# Substitutions in a minibinder against uridine 5'-monophosphate synthase

The target was uridine 5'-monophosphate synthase from Ditrysia.

Target sequence: MSLQELGVQLFDAGAVRLGDIEAKLGRRTPFYFDLRVVVSHPHIMMAIAQQLQVLSSEIEHDILCGVPYAALPFAAVMSVNTNTPMIMKRKETKMYATKKILEGVFEKNQNCLVVEDVVTSGGSLLETVTTLRDEGLAVTHAVVVLDREQGGASVLAANGVRVKALFTMTELVNILRDAGRISDETVQIVSDHIKQCQFGMKDNFEQLTAPL

Starting binder sequence: QTEEEKKEEIERIRQELLKAARELKEDLKDNDYLVIRLQRIIDFIENIGDELMEYVLVIDAYLQEFYYKYR

In silico complex, binder last:
């Protein structure tokens, strides 16, 4: 399955919604991305994992780390397909400064590749990287399904992590427009929002998105 | 638009963002780590004066990301 076909299937499955979307908390947004629905579509789930494997083949790694919840199925399929050990990051529920919340078996100095669904501000992914490094793992790369192009990848790069994505938001909207799923007006709305909504451009706010 | 009207609009937007952040904090109140992170955002919104208007979109996007990742 090509990335063009995958992008269209993600849209048709409801994982990608574009335009004037009613978001939570009484706010409206030009786009909404939710990869959690993909677990109900095994052929899409396999296609995502296979494309992430292509990105991962260029990256030296000993183990994978899946981040809950949407990326865990992708990491698991990748692990089985490539015979690569996997660990998982747990969802935090209590106050612990950078506490160990990893499941699985690992050793210090292993190269750990992070698998995540979406990078937006980079704060969540950087928190994962910090957790892994605190446990003695080497982390230099993350593979993600979507880079929203809102500064998150630059935040990770500044912390020594290269983010590689199946899609940028620009690539995805162009795929969907070319496939007749969205209008040129929708592409412009999304593009304008990305330009206007950039994380990491103001130092005092950037500290709020950093891990505790 | 007068300076008073501009300040009134800024305060209206501040209260909208505070309402959203506080509702999210209440929804996630059983997670001490997330409560602290949300309180930092609330404190920022409360204290940033008129420069708030420069941050409205990123605050809104960050609160939505928070909701997606954790709620």
């Amino acid at each position: 399955m090509s990335l063009q076909e995958l992008g269209v299937q993600l849209f048709d499955a409801g994982a990608v919604r574009l335009g004037d979307i009613e978001a939570k908390l009484g706010r409206r947004t030009p786009f909404y991305f939710d990869l959690r629905v993909v677990v109900s579509h095994p052929h899409i789930m396999m296609a995502i994992a296979q494309q992430l494997q292509v990105l991962s083949s260029e990256i030296e790694h000993d183990i994978l780390c899946g981040v809950p919840y949407a990326a865990l199925p992708f990491a698991a399929v990748m692990s089985v397909n490539t015979n690569t050990p996997m660990i998982m990051k747990r969802k935090e529920t209590k106050m612990y400064a950078t506490k160990k919340i990893l499941e699985g078996v690992f050793e210090k100095n292993q190269n750990c590749l992070v698998v995540e669904d979406v990078v937006t501000s980079g704060g969540s992914l950087l928190e994962t990287v910090t957790t892994l490094r605190d446990e003695g793992l080497a982390v230099t790369h993350a593979v993600v399904v979507l880079d929203r192009e809102q500064g998150g990848a630059s935040v990770l790069a500044a912390n020594g992590v290269r983010v590689k994505a199946l899609f940028t938001m620009t690539e995805l909207v162009n795929i969907l427009r070319d496939a007749g799923r969205i209008s040129d007006e929708t592409v412009q709305i999304v593009s304008d929002h990305i330009k206007q909504c950039q994380f990491g451009m103001k130092d005092n706010f950037e500290q709020l998105t950093a891990p505790l | 638009q007068t300076e008073e009207e501009k300040k009134e609009e800024i305060e209206r937007i501040r209260q909208e963002l505070l309402k959203a952040a506080r509702e999210l904090k209440e929804d996630l109140k059983d997670n001490d780590y997330l409560v602290i992170r949300l309180q930092r955002i609330i404190d920022f919104i409360e204290n940033i004066g008129d420069e708030l208007m420069e941050y409205v979109l990123v605050i809104d996007a960050y609160l939505q990301e928070f909701y997606y990742k954790y709620r």

Every structure and binding outcome below was computed, and none was measured.

## 1. Mutant V58I/A61D/Q64M

Incorporating V58I/A61D/Q64M in binder helix 3 was predicted to boost affinity. I58 kept valine's contacts with target C197, Q198, F199 and F205. Alanine 61 had packed against target F199, whereas aspartate formed a salt bridge with R148 and hydrogen bonds to Q150 and H193. M64 traded a hydrogen bond for wider packing on target A23–L25 and Y32. Their contributions were not separated, and this mutant became the parent sequence.

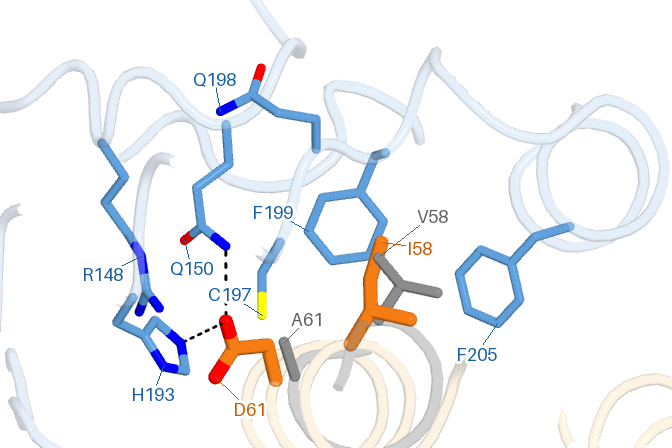
V58I and A61D near target R148, Q150, H193 and F199, with old side chains gray, new ones orange and target residues blue. Dashes in these pictures mark polar contacts in a single prediction; the description keeps to bonds found in a majority of the models.

## 2. Mutant D30H/V56M/D61S

Once D30H/V56M/D61S was in the sequence, predicted affinity was lower. In helix 3, S61 kept the hydrogen bond to target Q150 but lost R148 and H193, and M56 lost a faint contact with target R27. Loop residue H30 gained contacts with target T93 and K94. Removing the charge at 61 was a plausible cause.

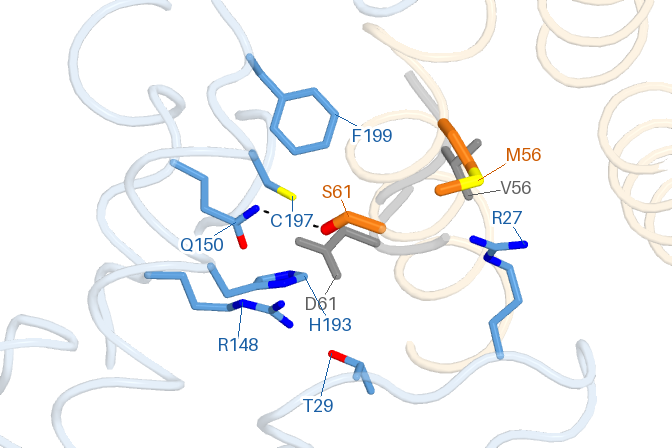
D61S and V56M with target R27, R148, Q150 and H193.

## 3. Mutant D30E

D30E, when placed in the parent sequence, left modelled binding about where it was. The longer loop side chain formed a salt bridge with target K94, which aspartate had only grazed. The added contact brought no evident benefit, and the substitution was not kept.

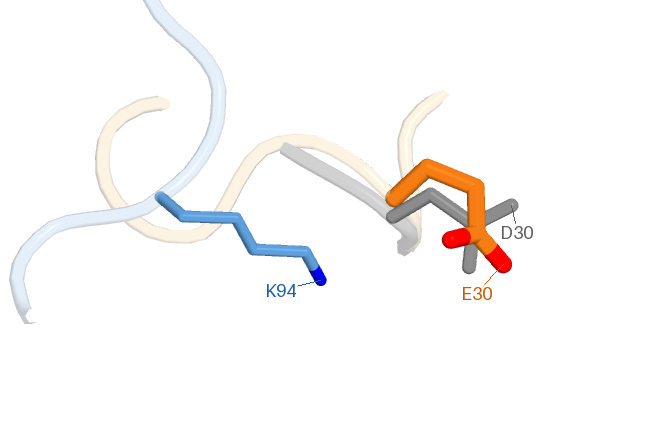
D30E beside target K94.

## 4. Mutant Y33M/I59G/Y62F

With Y33M/I59G/Y62F, predicted affinity worsened. In helix 2, M33 still packed on target M95 and L212 but lost T93, K94 and a hydrogen bond. In helix 3, G59 gave up most contact with target F205, and F62 lacked the hydroxyl that had bonded to the target L208 backbone. Any of these losses could have contributed, as could glycine's tendency to loosen helices.

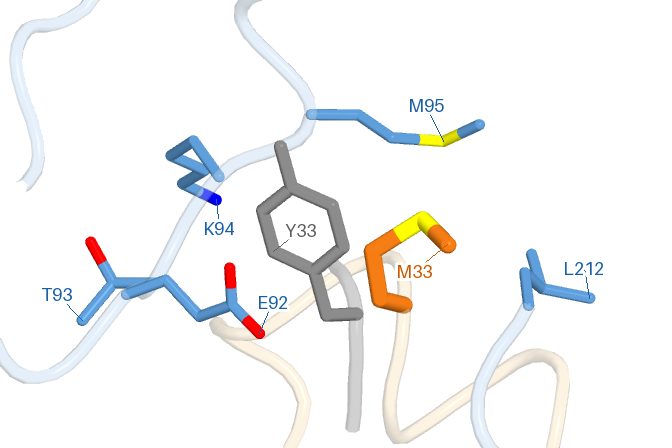
Y33M with target T93, K94, M95 and L212.

## 5. Mutant E16I/L63I/E65M

Relative to the parent sequence, E16I/L63I/E65M was predicted to be highly detrimental to binding. I16 in helix 1 lost the salt bridge to target R27. In helix 3, M65 lost the hydrogen bond to target S121, and I63 lost a marginal contact with target L25. Hydrophobic side chains probably made poor replacements for glutamates with polar partners.

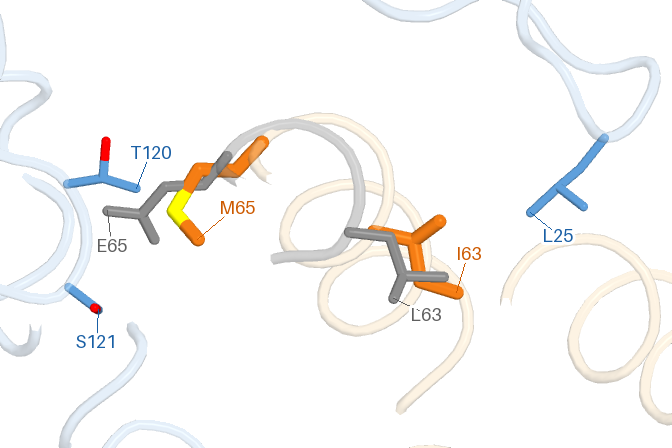
E65M and L63I with target L25, T120 and S121.

## 6. Mutant N31F/D61H/E65S

According to the structural model, N31F/D61H/E65S greatly decreased binding. No reliable binding arrangement emerged, so the new contacts could not be assessed. Loop residue N31 had been peripheral, but D61 and E65 in helix 3 had engaged target R148 and S121, respectively, making loss of these acids the likelier explanation.

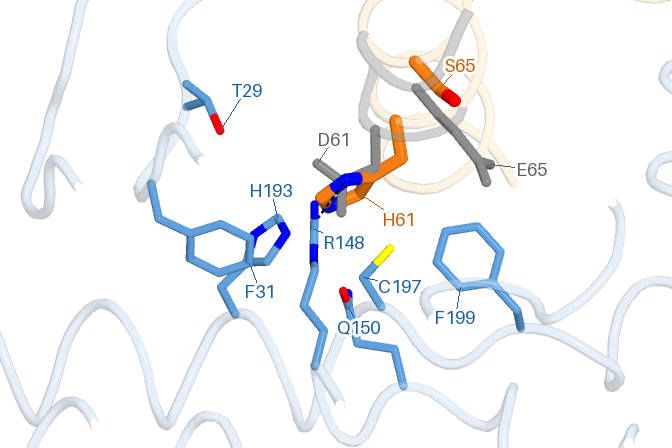
D61H and E65S with target residues including R148, Q150 and H193.

## 7. Mutant R37Q

Incorporating R37Q in helix 2 raised predicted affinity. Arginine's salt bridge to target E127 gave way to a hydrogen bond with the target G123 backbone and packing on G123 and L212. Binder loop residues D30 and N31 also gained contacts around target T93. The shorter, neutral amide apparently fitted better, and this mutant became the parent sequence.

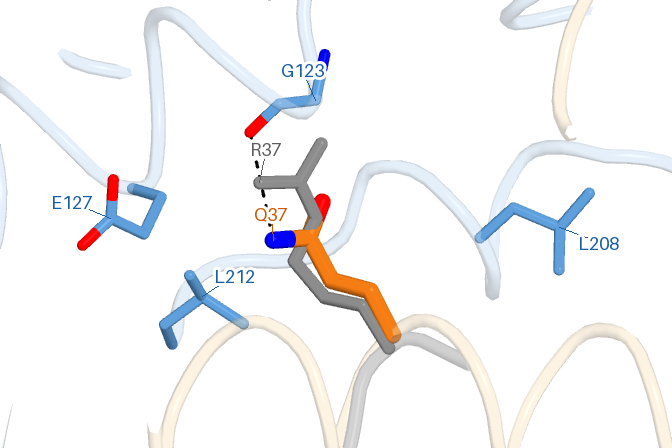
R37Q with target G123, E127 and L212, the old binder overlaid on the new pose.

## 8. Mutant L17F/N31E/Y68Q

With L17F/N31E/Y68Q in place, predicted affinity was much lower. Loop residue E31 retained target T93 but lost asparagine's hydrogen bonds to K91 and E127, perhaps because E127 repelled its charge. F17 in helix 1 packed more fully on target R27, and Q68 in helix 3 kept target Y32 while adding a bond to the F33 backbone. Those gains did not rescue the mutant.

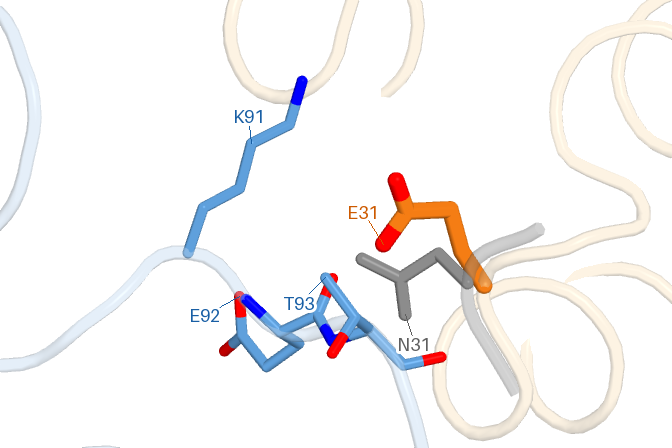
N31E with target K91, E92 and T93, the old binder overlaid on the new pose.

## 9. Mutant R40K

R40K in helix 2 shifted modelled binding unfavorably. Arginine had packed on target L208 and hydrogen-bonded to the backbone of A210 and P211, whereas lysine bonded only to the Q207 backbone. Since charge was conserved, the broad guanidinium group probably mattered for spanning neighboring carbonyls.

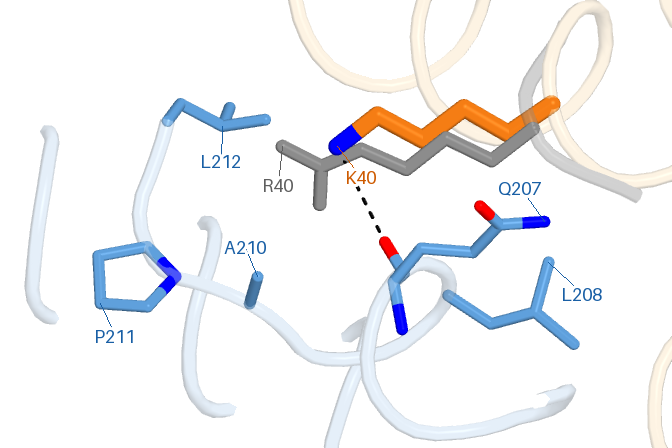
R40K with target Q207, L208, A210 and P211.

## 10. Mutant I58L

With I58L in helix 3, computed affinity worsened. Leucine touched the same target residues as isoleucine (C197, Q198, F199 and F205), so the local contacts did not explain the result. Side-chain branching may have mattered, and binder D30 and N31 also lost contacts with target K91–T93.

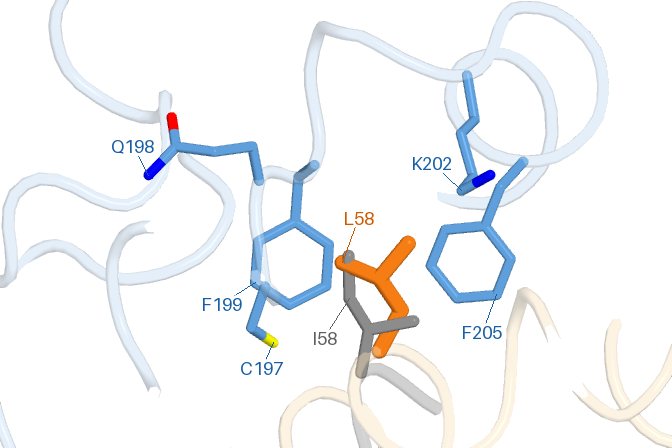
I58L among target C197, Q198, F199 and F205.

## 11. Mutant L57P

L57P in helix 3 was predicted to be beneficial for binding. Like leucine, proline only brushed target H193, Q196 and C197, leaving the gain unexplained locally. Contacts changed elsewhere, with binder R40 now packing on target A210 and binder Y70 on target E127. This mutant became the parent sequence.

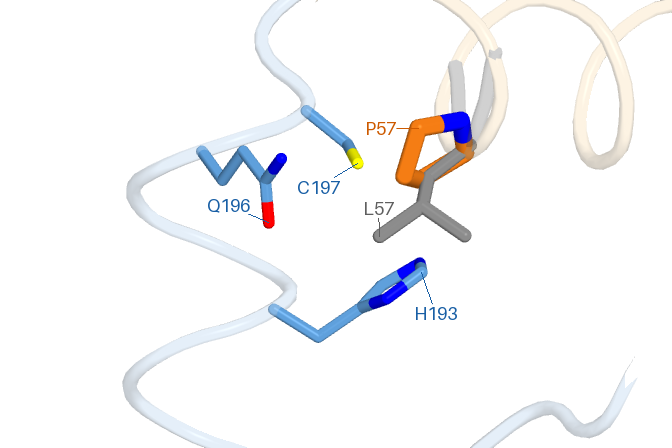
L57P near target H193, Q196 and C197.

## 12. Mutant D30Q/R40Y/D61N

In the structural model, D30Q/R40Y/D61N sharply decreased binding and displaced the binder. Y40 in helix 2 kept packing on target L208 but lost arginine's bonds to the target backbone. N61 in helix 3 retained target H193 and F199 but lost R148 and Q150. Loop residue Q30 stayed in contact with target K94. The losses at 40 and 61 were both plausible causes.

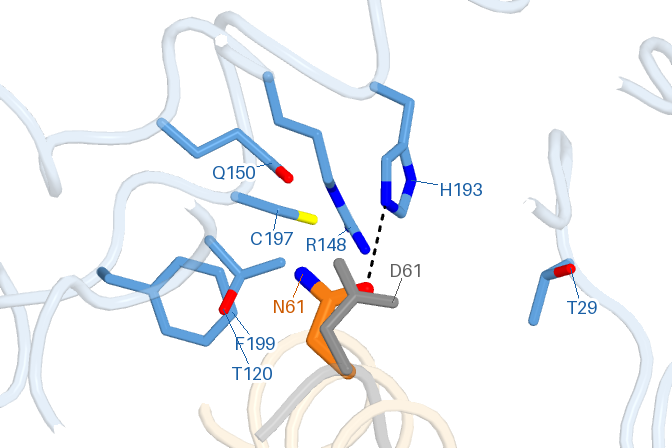
D61N with target R148, Q150, H193 and F199.

## 13. Mutant Q37N/Y55F/Y68M

Incorporating Q37N/Y55F/Y68M was predicted to reduce affinity. N37 in helix 2, probably too short, lost target G123 and L212. In helix 3, F55 no longer packed on target F205. M68 packed on target Y32 and D34 but lacked tyrosine's hydrogen bonds to L35 and D117. No substitution could be singled out.

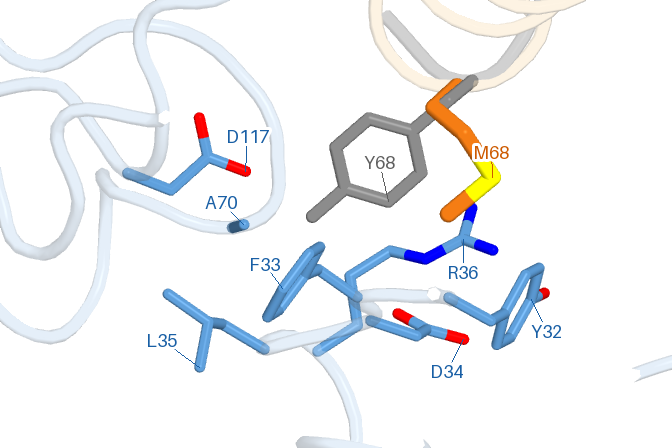
Y68M with target Y32, D34, L35 and D117.

## 14. Mutant Y62R

Once Y62R was in helix 3, predicted affinity was far lower, and the binder moved. Tyrosine had packed on target S121 and F199. Arginine kept F199 and added hydrogen bonds to target S121 and the T209 backbone, suggesting that these could not replace the fit of an uncharged ring.

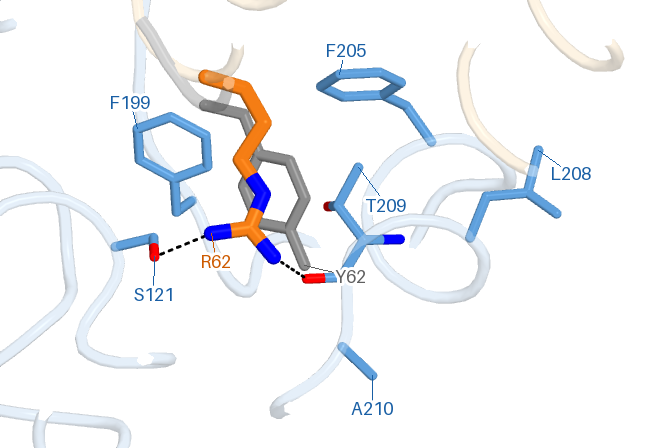
Y62R with target S121, F199 and T209.

## 15. Mutant E16R/Q37N/E65Q

E16R/Q37N/E65Q, when placed in the parent sequence, shifted modelled binding very unfavorably and repositioned the binder. R16 in helix 1 replaced the salt bridge to target R27 with a like-charge pairing. N37 in helix 2 again lost target G123. Q65 in helix 3 abandoned hydrogen bonds to target S121 and S124 and turned to R148. Repulsion and lost anchoring may both have contributed.

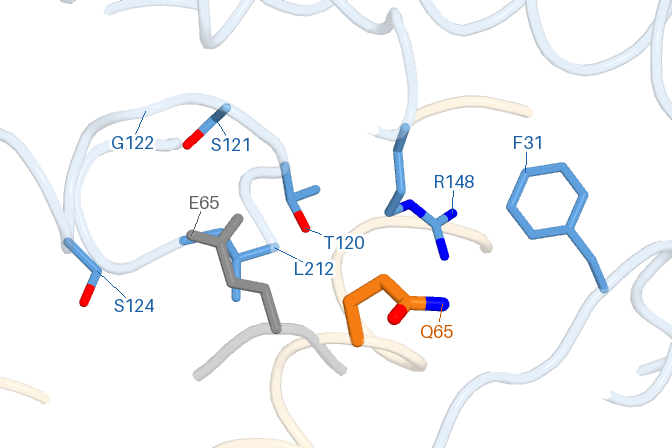
E65Q with target T120, S121, S124 and R148.

## 16. Mutant I58L/Y67R/Y70W

With I58L/Y67R/Y70W in helix 3, predicted affinity worsened. L58 kept the same partners but had already been unfavorable alone. R67 still packed on target K24, now placing positive charges together. W70 packed on target K91 and E127 but lost tyrosine's hydrogen bonds to S124 and E127. The effects at 67 and 70 remained unresolved.

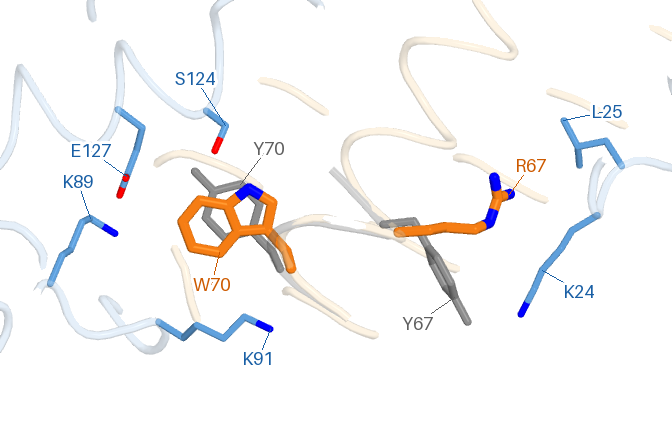
Y70W and Y67R with target K24, K91, S124 and E127.

## What the predictions favored

The best design was mutant 11, carrying R37Q/L57P/V58I/A61D/Q64M. Its interface was confidently modelled, and its predicted binding was far better than that of the starting binder.

Final binder sequence: QTEEEKKEEIERIRQELLKAARELKEDLKDNDYLVIQLQRIIDFIENIGDELMEYVPIIDDYLMEFYYKYR

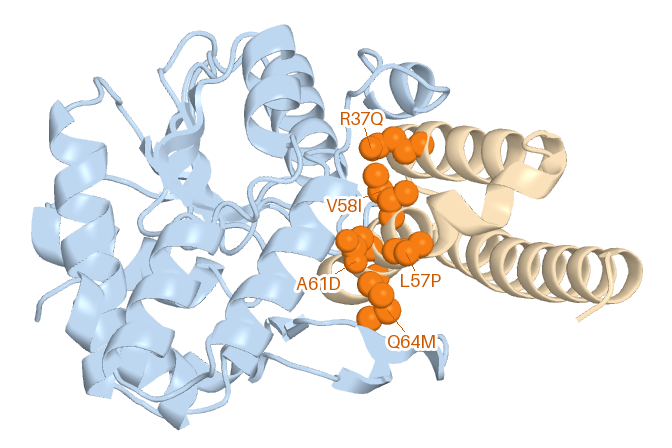
The final complex, with the target pale blue, the binder pale orange and side chains that differ from the start as orange spheres.

Single substitutions gave the clearest evidence. The predictions favored binder glutamine over arginine at 37, against target G123, and arginine over lysine at 40, along the target Q207–P211 backbone. Beside target F199, they preferred binder isoleucine to leucine at 58 and tyrosine to arginine at 62. Proline was favored at binder position 57 for no clear reason.

Combined substitutions suggested that the target wanted acids at binder positions 61, 65 and 16, facing target R148, S121/S124 and R27, respectively. Every mutant that removed one was predicted to bind worse. More tentatively, the predictions favored keeping binder N31 and the hydrogen-bonding tyrosines at 33, 68 and 70. They argued against shortening binder Q37, pairing like charges, or assuming that an extra salt bridge would help.